# Substitutions in a minibinder against a Helicobacter ABC transporter ATP-binding protein

Target, the ATP-binding protein of a Helicobacter ABC transporter: MLVVENLSKAYGSKVVLQDLSFSLKTGEIVGLLGANGAGKSTLLKILAGLLREHSGAVSLHGLPIGLESKRITAYCPDRPIYPPSHTASNLLSLCADFFSDFDKERALQLIERFKISLEQPFKSFSKGQKERLQLILALSRKAQLFLFDEPLGGIDPLGRQEILELIACEREQESTMLIATHLVADIQDCLDKAIFMQNGHLIAFEDTATLKERYESVEKAYKDLLHV

Starting binder: DDDDDDKKNKKLLKRLLKFVKDHIEYLKKAKKNGDDDEDEDDDKERILIFVDINVPNMPGPTEDTVKKYKKLFQKIIDKKL

In silico complex, binder last:
């Protein structure tokens, strides 16, 4: 499904990613686990086609990263990107017009379920509400690859369960998800596999079943493998 | 068919331009009032991500067309911000 081979990225002399190789299968929810600064956001931006200058190869269903791969990829960044003066209703209409795979009925159901206002402008939302809306808009696409950058980061601990339930619902569509986060304890139970990153390196890539057998939990594996 | 795609592209481009212009105007107002703590490069990056997500999904795009539209939006952002 997704294949990454010998991927490196530098900004001048600053190396951010070094020689990453891994592959994701269809229908997997994979954690991209590491501290802030480990290279997680840079990797997601490369996979989303936002950063084109890198070495190595990346393919999605045999397509190079580019126009065609971007049409089957949904990317949810860690920051609000929608115009603050527009309502959720306006943003929903935008997605319906631009994305042929956008499921407007699903989006409306999720918006209602998670109690998000259609009438208020995006600027009036809390940081967590903005992140919920952006996640809902991305998840309402029938994409083959979902890239989520810190989807729990702006959410209070009590609200994180709502986001995890949202992620679990998408699992029934047999899409592949790569979820970048440092909040391992919160997300570990919804992951099929985990990629552990540190300082631009892939430290390990394992099934969560194997990690639980060897380390008792994904969180313990994270602490042991990354020496934290 | 070509006329219909051209009309749809013009409509979608006009909508995207409106969203970007409204975002820029919001940021200008926030800076004028001292409400925006984000640096200028972060503000520009967020708008450019929004553009990059939407432009590839317009009817009939090529890599060259996508590059053309991205350059247009980059110029607008740099000129107005």
């Amino acid at each position: 499904m997704l294949v990454v081979e010998n991927l490196s990225k530098a900004y001048g002399s600053k190396v951010v990613l070094q020689d990453l190789s891994f592959s994701l299968k269809t229908g997997e929810i994979v954690g991209l686990l590491g501290a802030n600064g480990a290279g997680k956001s840079t990797l997601l931006k490369i996979l989303a086609g936002l950063l084109r200058e890198h070495s190595g190869a990346v393919s999605l269903h045999g397509l190079p990263i580019g126009l065609e791969s971007k049409r089957i990829t949904a990317y949810c960044p860690d920051r609000p990107i929608y115009p603050p003066s527009h309502t959720a209703s306006n943003l929903l209409s935008l997605c319906a017009d631009f994305f042929s795979d956008f499921d407007k009925e699903r989006a409306l159901q999720l918006i209602e379920r998670f109690k998000i206002s259609l009438e208020q402008p995006f600027k009036s939302f809390s940081k967590g509400q903005k992140e919920r809306l952006q996640l809902i808009l991305a998840l309402s696409r029938k994409a083959q690859l979902f890239l989520f950058d810190e989807p729990l980061g702006g959410i209070d601990p009590l609200g994180r369960q709502e986001i995890l339930e949202l992620i679990a619902c998408e699992r029934e569509q047999e899409s592949t998800m790569l979820i970048a986060t440092h909040l391992v304890a919160d997300i570990q139970d919804c992951l099929d596999k985990a990629i552990f990153m540190q300082n631009g390196h892939l430290i390990a890539f394992e099934d969560t079943a194997t990690l639980k057998e060897r380390y008792e939990s994904v969180e313990k594996a994270y602490k042991d493998l990354l020496h934290v | 068919d070509d006329d219909d795609d051209d009309k749809k592209n013009k409509k979608l481009l006009k909508r995207l331009l409106k969203f970007v212009k409204d975002h820029i105007e919001y940021l200008k107002k926030a800076k004028k009032n001292g409400d925006d703590d984000e640096d200028e490069d972060d503000d520009k990056e967020r708008i450019l991500i929004f553009v990059d997500i939407n432009v590839p999904n317009m009817p009939g795009p090529t890599e060259d067309t996508v590059k053309k539209y991205k350059k247009l939006f980059q110029k607008i952002i740099d000129k107005k911000l």

All structures and effects here come from computation, not from experiment.

## R15E and N54D

Problem: With binder substitutions R15E and N54D, is binding tightened or loosened?

Solution: Loosened, by the look of the prediction. On the binder's first helix, R15 forms a salt bridge with target D97, whereas E15 sets like charges together. On the second helix, D54 keeps N54's contact with target F98 but brings a charge against that ring. Either could be responsible, and the starting design remains the current lead.

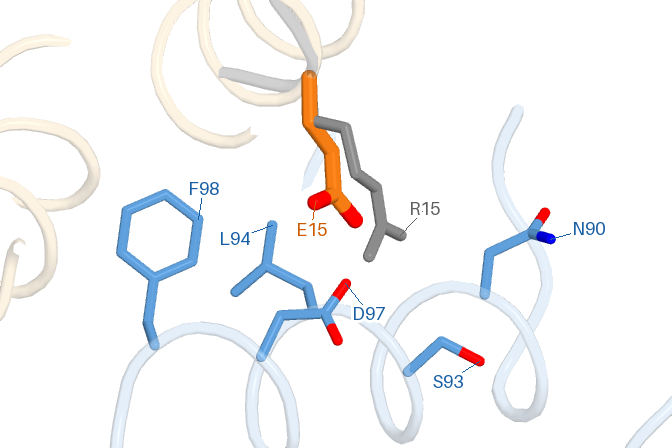
R15E near target D97, with the old side chain gray, the new one orange and target residues blue. In every panel, a dashed line is a polar contact in that particular model; only those that persist from model to model count as bonds in the text.

## F19Y and D42E

Problem: Does the F19Y/D42E candidate enhance binding?

Solution: No, predicted binding is essentially unaltered. Like F19, the first-helix tyrosine rests on target P83, H86 and L94, and it adds a hydrogen bond to the target's N90 backbone. On the second helix, E42 loses D42's salt bridge with target R79. Gain and loss may cancel, and neither substitution is kept.

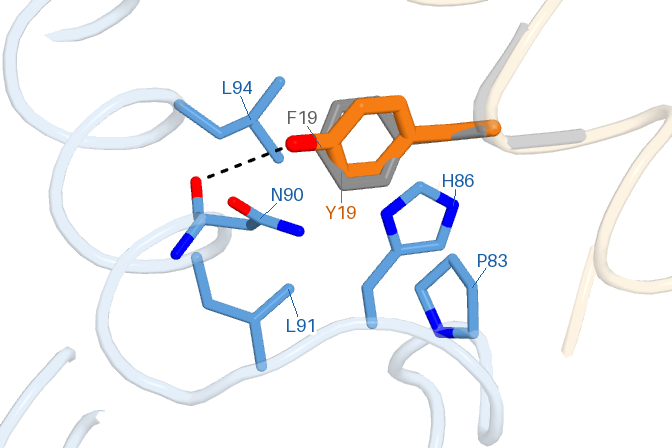
F19Y among target P83, H86, N90 and L94.

## H23N and E63A

Problem: How do H23N and E63A rate as modifications to binding?

Solution: Very harmful, the prediction suggests. First-helix H23 lies against target P83 and P84, but asparagine reaches only P83. On the third helix, alanine gives up E63's salt bridge with target R52, its hydrogen bond to the target's L67 backbone and most of its packing there. Both shorter side chains shed contacts, so the blame cannot be divided.

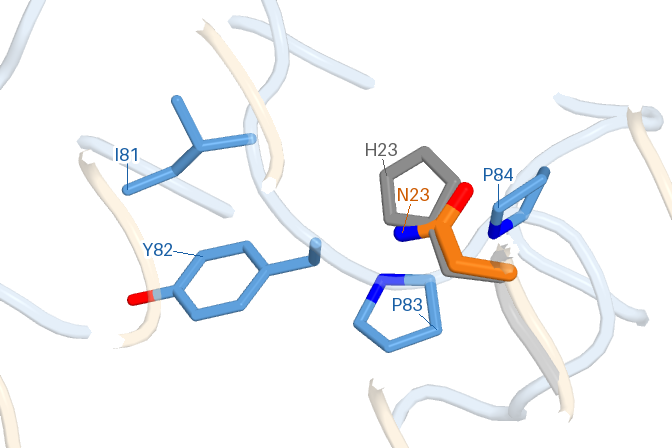
H23N beside target P83 and P84.

## L16M

Problem: Does L16M make this a weaker binder?

Solution: No, computed binding is about unchanged. Leucine and methionine both lean from the first helix onto target F98, which seems content with either hydrophobic partner. The current lead keeps L16.

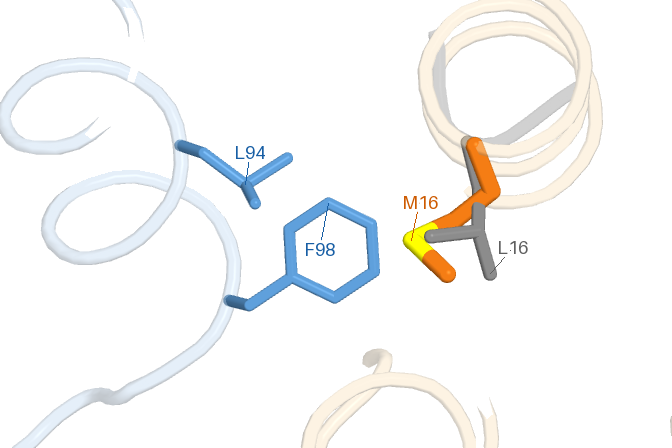
L16M near target L94 and F98.

## L12T and F19Q

Problem: Is it correct to say that L12T with F19Q outperforms the current lead?

Solution: Incorrect; it is predicted to underperform badly. First-helix T12 still meets target F98, as L12 does. Q19 stays on target P83 and H86 and hydrogen-bonds to the latter, but loses target L94. Making both positions more polar probably leaves this hydrophobic surface poorly covered.

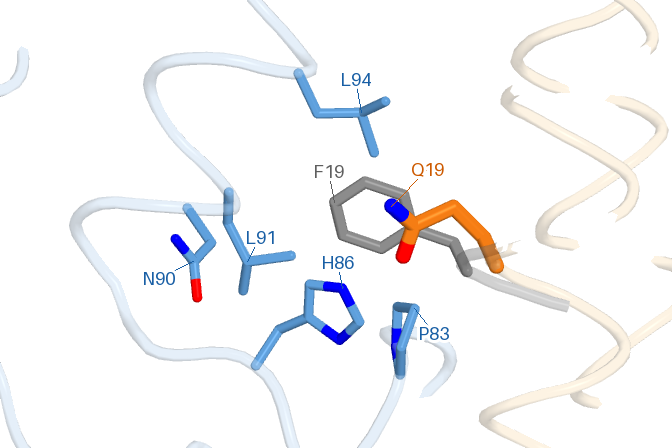
F19Q near target P83, H86 and L94.

## D22K

Problem: If D22K were made, would you expect a stronger or weaker binder?

Solution: Weaker, as modelled. First-helix D22 hydrogen-bonds to target H86, while lysine only grazes it. The lost bond may matter, or a positive charge may be unwelcome beside the histidine.

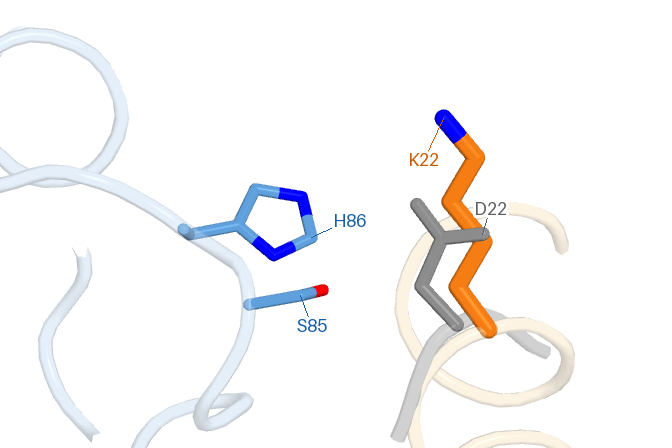
D22K next to target S85 and H86.

## F50W

Problem: With F50W, is binding tightened or loosened?

Solution: Loosened, going by the prediction. Both rings extend from the second helix onto target I81, Y82, P83 and L94, so the contacts do not explain the decline. Tryptophan may be too bulky to settle well there.

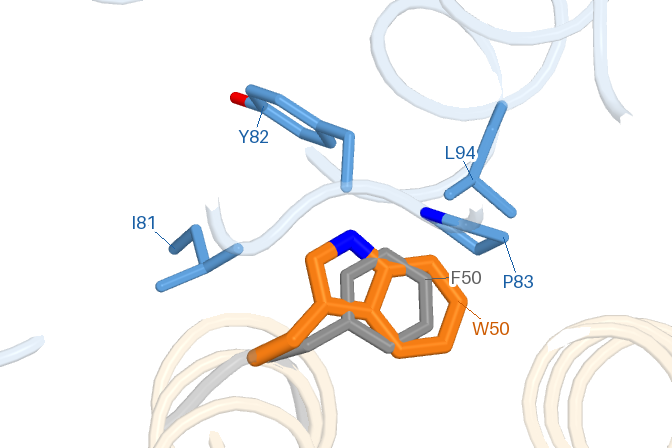
F50W against target I81, Y82, P83 and L94.

## P61I

Problem: Does the P61I candidate enhance binding?

Solution: Yes, it enhances predicted binding. In the loop before the binder's third helix, P61 touches target L67 and R71, while isoleucine touches only L67. The contacts alone do not account for the gain, though isoleucine may suit the leucine better or relax the loop. P61I is carried forward in the new current lead.

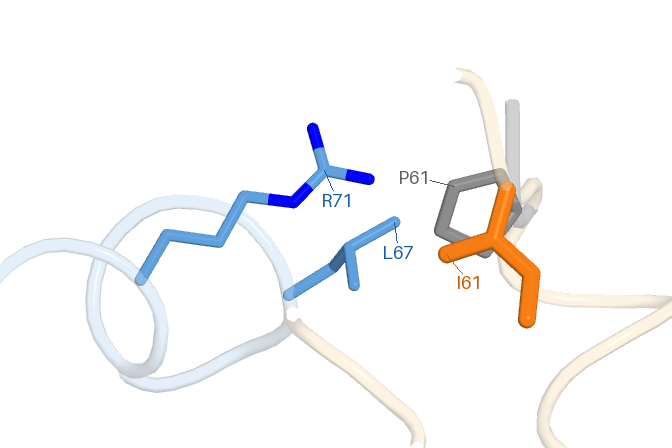
P61I near target L67 and R71.

## F50Y and G60P

Problem: How do F50Y and G60P rate as modifications to binding?

Solution: Most likely very harmful, since the model can no longer place the binder reliably. Tyrosine adds a hydroxyl where F50 meets the largely nonpolar patch around target I81 and L94. Binder G60 has no lasting target contact, but proline could distort its loop. Either explanation is conjecture.

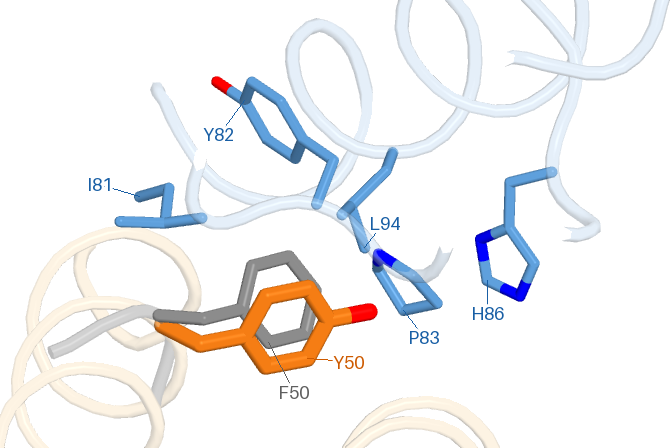
F50Y with target I81, Y82, P83 and L94.

## L12K and Y26F

Problem: Do L12K and Y26F make this a weaker binder?

Solution: No, modelled binding hardly changes. K12 preserves L12's packing on target F98 and adds a salt bridge and backbone hydrogen bond to target D97, though binder L16 slips off F98. Farther along the first helix, F26 meets target P84 and K123 just as Y26 does, so the hydroxyl seems dispensable. Neither is retained.

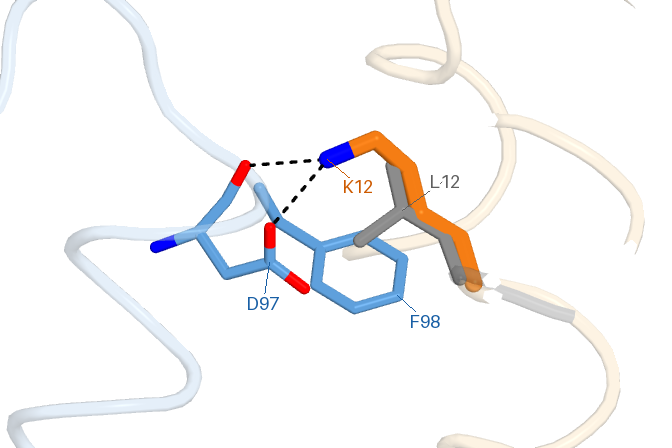
L12K beside target D97 and F98.

## F19I and N54M

Problem: Is it correct to say that F19I with N54M outperforms the current lead?

Solution: Correct; it is predicted to bind better. I19 stays on target P83, H86 and L94, giving up the ring's contact with target N90. Where N54 touches only target F98, methionine also reaches target L94 and F99, plausibly filling out a hydrophobic cluster, although neither substitution is tested alone. Binder D22 loses its hydrogen bond to target H86, so that bond appears inessential. Both substitutions join the current lead.

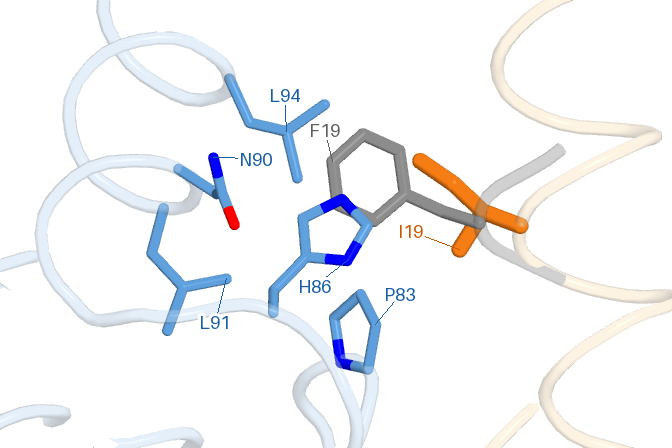
F19I among target P83, H86, N90 and L94.

## I53Q

Problem: If I53Q were made, would you expect a stronger or weaker binder?

Solution: Neither; the prediction is comparable to before. Second-helix I53 packs against target F99, whereas glutamine hydrogen-bonds to the target's Y75 backbone. The exchange looks even, and I53 stays.

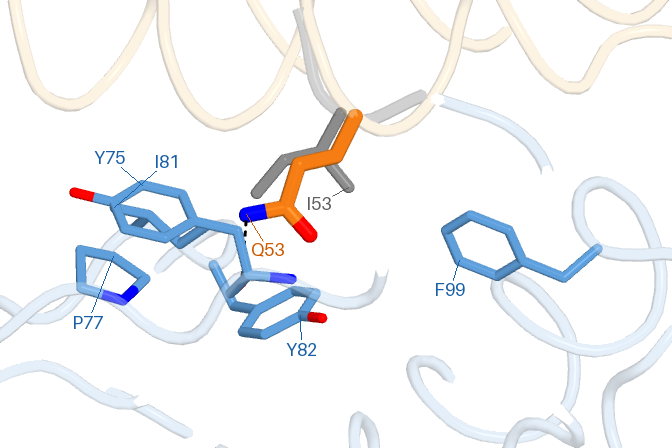
I53Q near target Y75 and F99.

## I19L and F50W

Problem: With I19L and F50W, is binding tightened or loosened?

Solution: Loosened, by the computed result. L19 loses I19's contact with target P83, and W50 loses F50's with target L94. Binder R46 also drops its hydrogen bond to the target's P80 backbone. Tryptophan is unfavorable alone in an earlier candidate, so leucine need not be at fault.

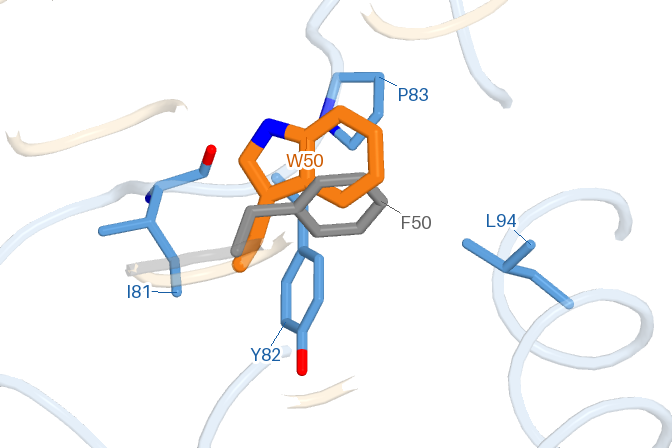
F50W near target I81, Y82, P83 and L94.

## H23Y and I53Q

Problem: Does the H23Y/I53Q candidate enhance binding?

Solution: No, predicted binding stays level. In the current lead H23 touches only target P84, while tyrosine spreads across target I81 through P84 and hydrogen-bonds to the I81 backbone. Binder R46's bond to target P80 disappears, perhaps offsetting this. Q53 again trades target F99 for Y75. Neither is adopted.

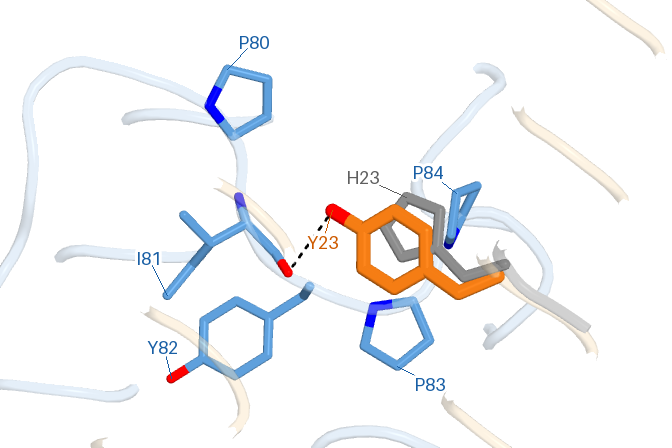
H23Y along target P80 through P84.

## P56S and N57G

Problem: How do P56S and N57G rate as modifications to binding?

Solution: Neutral, most likely, on the prediction. At the end of the second helix, serine keeps P56's packing on target K70 and swaps a backbone hydrogen bond with target R71 for a bond to K70. Glycine largely surrenders N57's contact with target F99, while binder I61 and V66 settle against target L67. These shifts may balance, and the current lead stands.

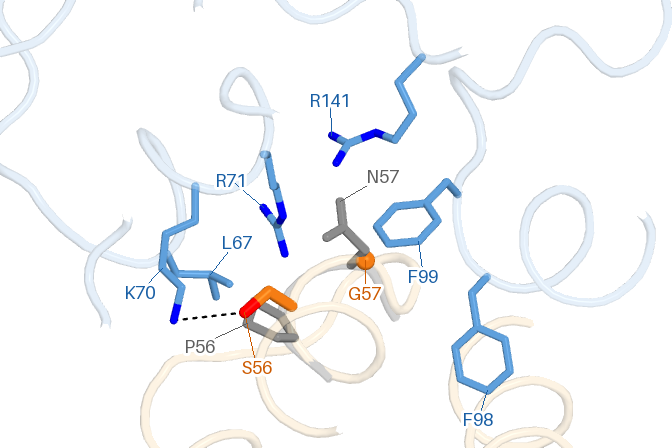
P56S and N57G near target K70, R71, F98 and F99.

## H23Y and N57G

Problem: Do H23Y and N57G make this a weaker binder?

Solution: No, computed binding is much the same. Y23 again covers target I81 through P84, as R46's bond to target P80 is lost. G57 only brushes target F98 and F99, and binder I53 also leaves F99. New packing elsewhere, including on target L67, may compensate. Neither is kept.

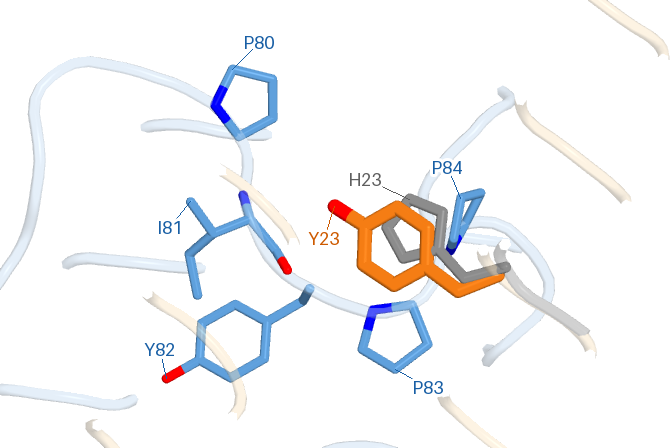
H23Y beside target I81, Y82, P83 and P84.

## H23Y and P56S

Problem: Is it correct to say that H23Y with P56S outperforms the current lead?

Solution: Incorrect; predicted performance is on par. Y23 makes the same exchange along the target loop. S56 hydrogen-bonds to target K70 instead of packing on it and retains the backbone bond to target R71, while binder N57 gains a bond to target R141. Such exposed bonds may be worth little in competition with water. The current lead is unchanged.

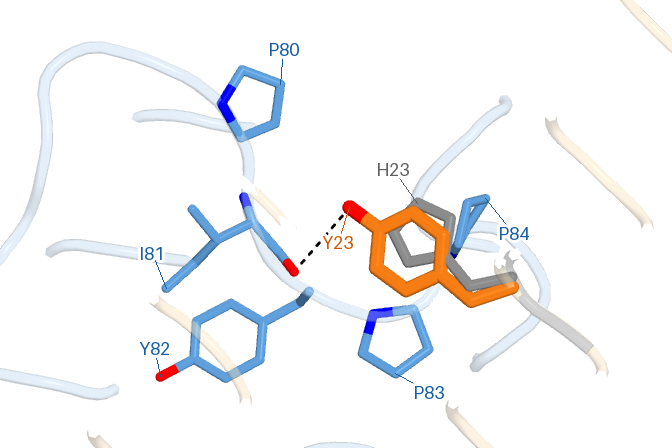
H23Y against target P80 through P84.

## H23Y and K67D

Problem: If H23Y and K67D were made, would you expect a stronger or weaker binder?

Solution: Neither; modelled binding is comparable. Y23 repeats its wider contact, again with the loss of R46's bond to target P80. At binder position 67, on the third helix, both lysine and aspartate only skim target R52, probably too lightly for the charge reversal to matter. Neither is carried forward.

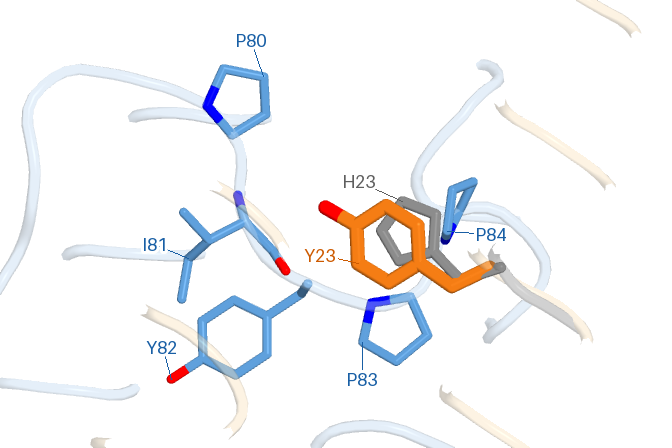
H23Y near target P80, I81 and P84.

## What this target wants from a binder

The best design combines P61I, F19I and N54M. It is predicted to bind far better than the start, with a confidently modelled interface.

Final binder: DDDDDDKKNKKLLKRLLKIVKDHIEYLKKAKKNGDDDEDEDDDKERILIFVDIMVPNMPGITEDTVKKYKKLFQKIIDKKL

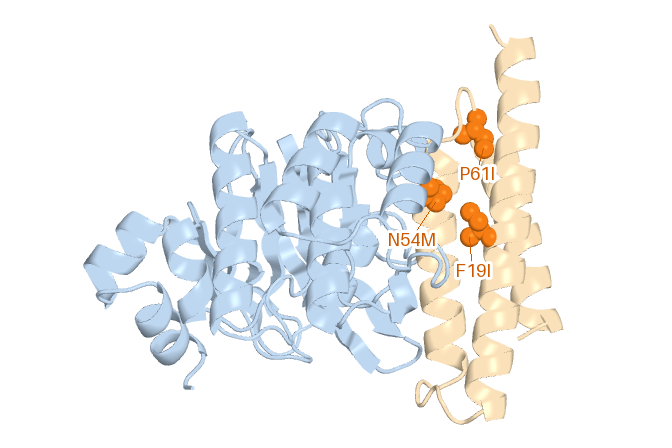
The final complex, with the target pale blue, the binder pale orange and side chains that differ from the start as orange spheres.

The predictions favor hydrophobic coverage of the target's I81 to P84 loop and its L94, F98 and F99 patch. Binder L12, L16, I19, I49, F50, I53 and M54 supply it, with H23 and Y26 resting on target P84. They prefer phenylalanine at 50, isoleucine over proline at 61, and isoleucine at 19 together with methionine at 54.

Around that core, the modelled interface pairs opposite charges: binder R15 with target D97, D42 with R79, E45 with K45, and D52 with K70. Binder R46 bonds to the target's P80 backbone, and E63 lies against target L67.

The predictions disfavor F50W and D22K individually, and the pairs R15E/N54D, H23N/E63A, L12T/F19Q and F50Y/G60P, whose members cannot be judged separately. Candidates with extra hydrogen bonds from positions 12, 19, 23, 53 or 56 show no predicted gain, so good nonpolar fit appears the more promising aim.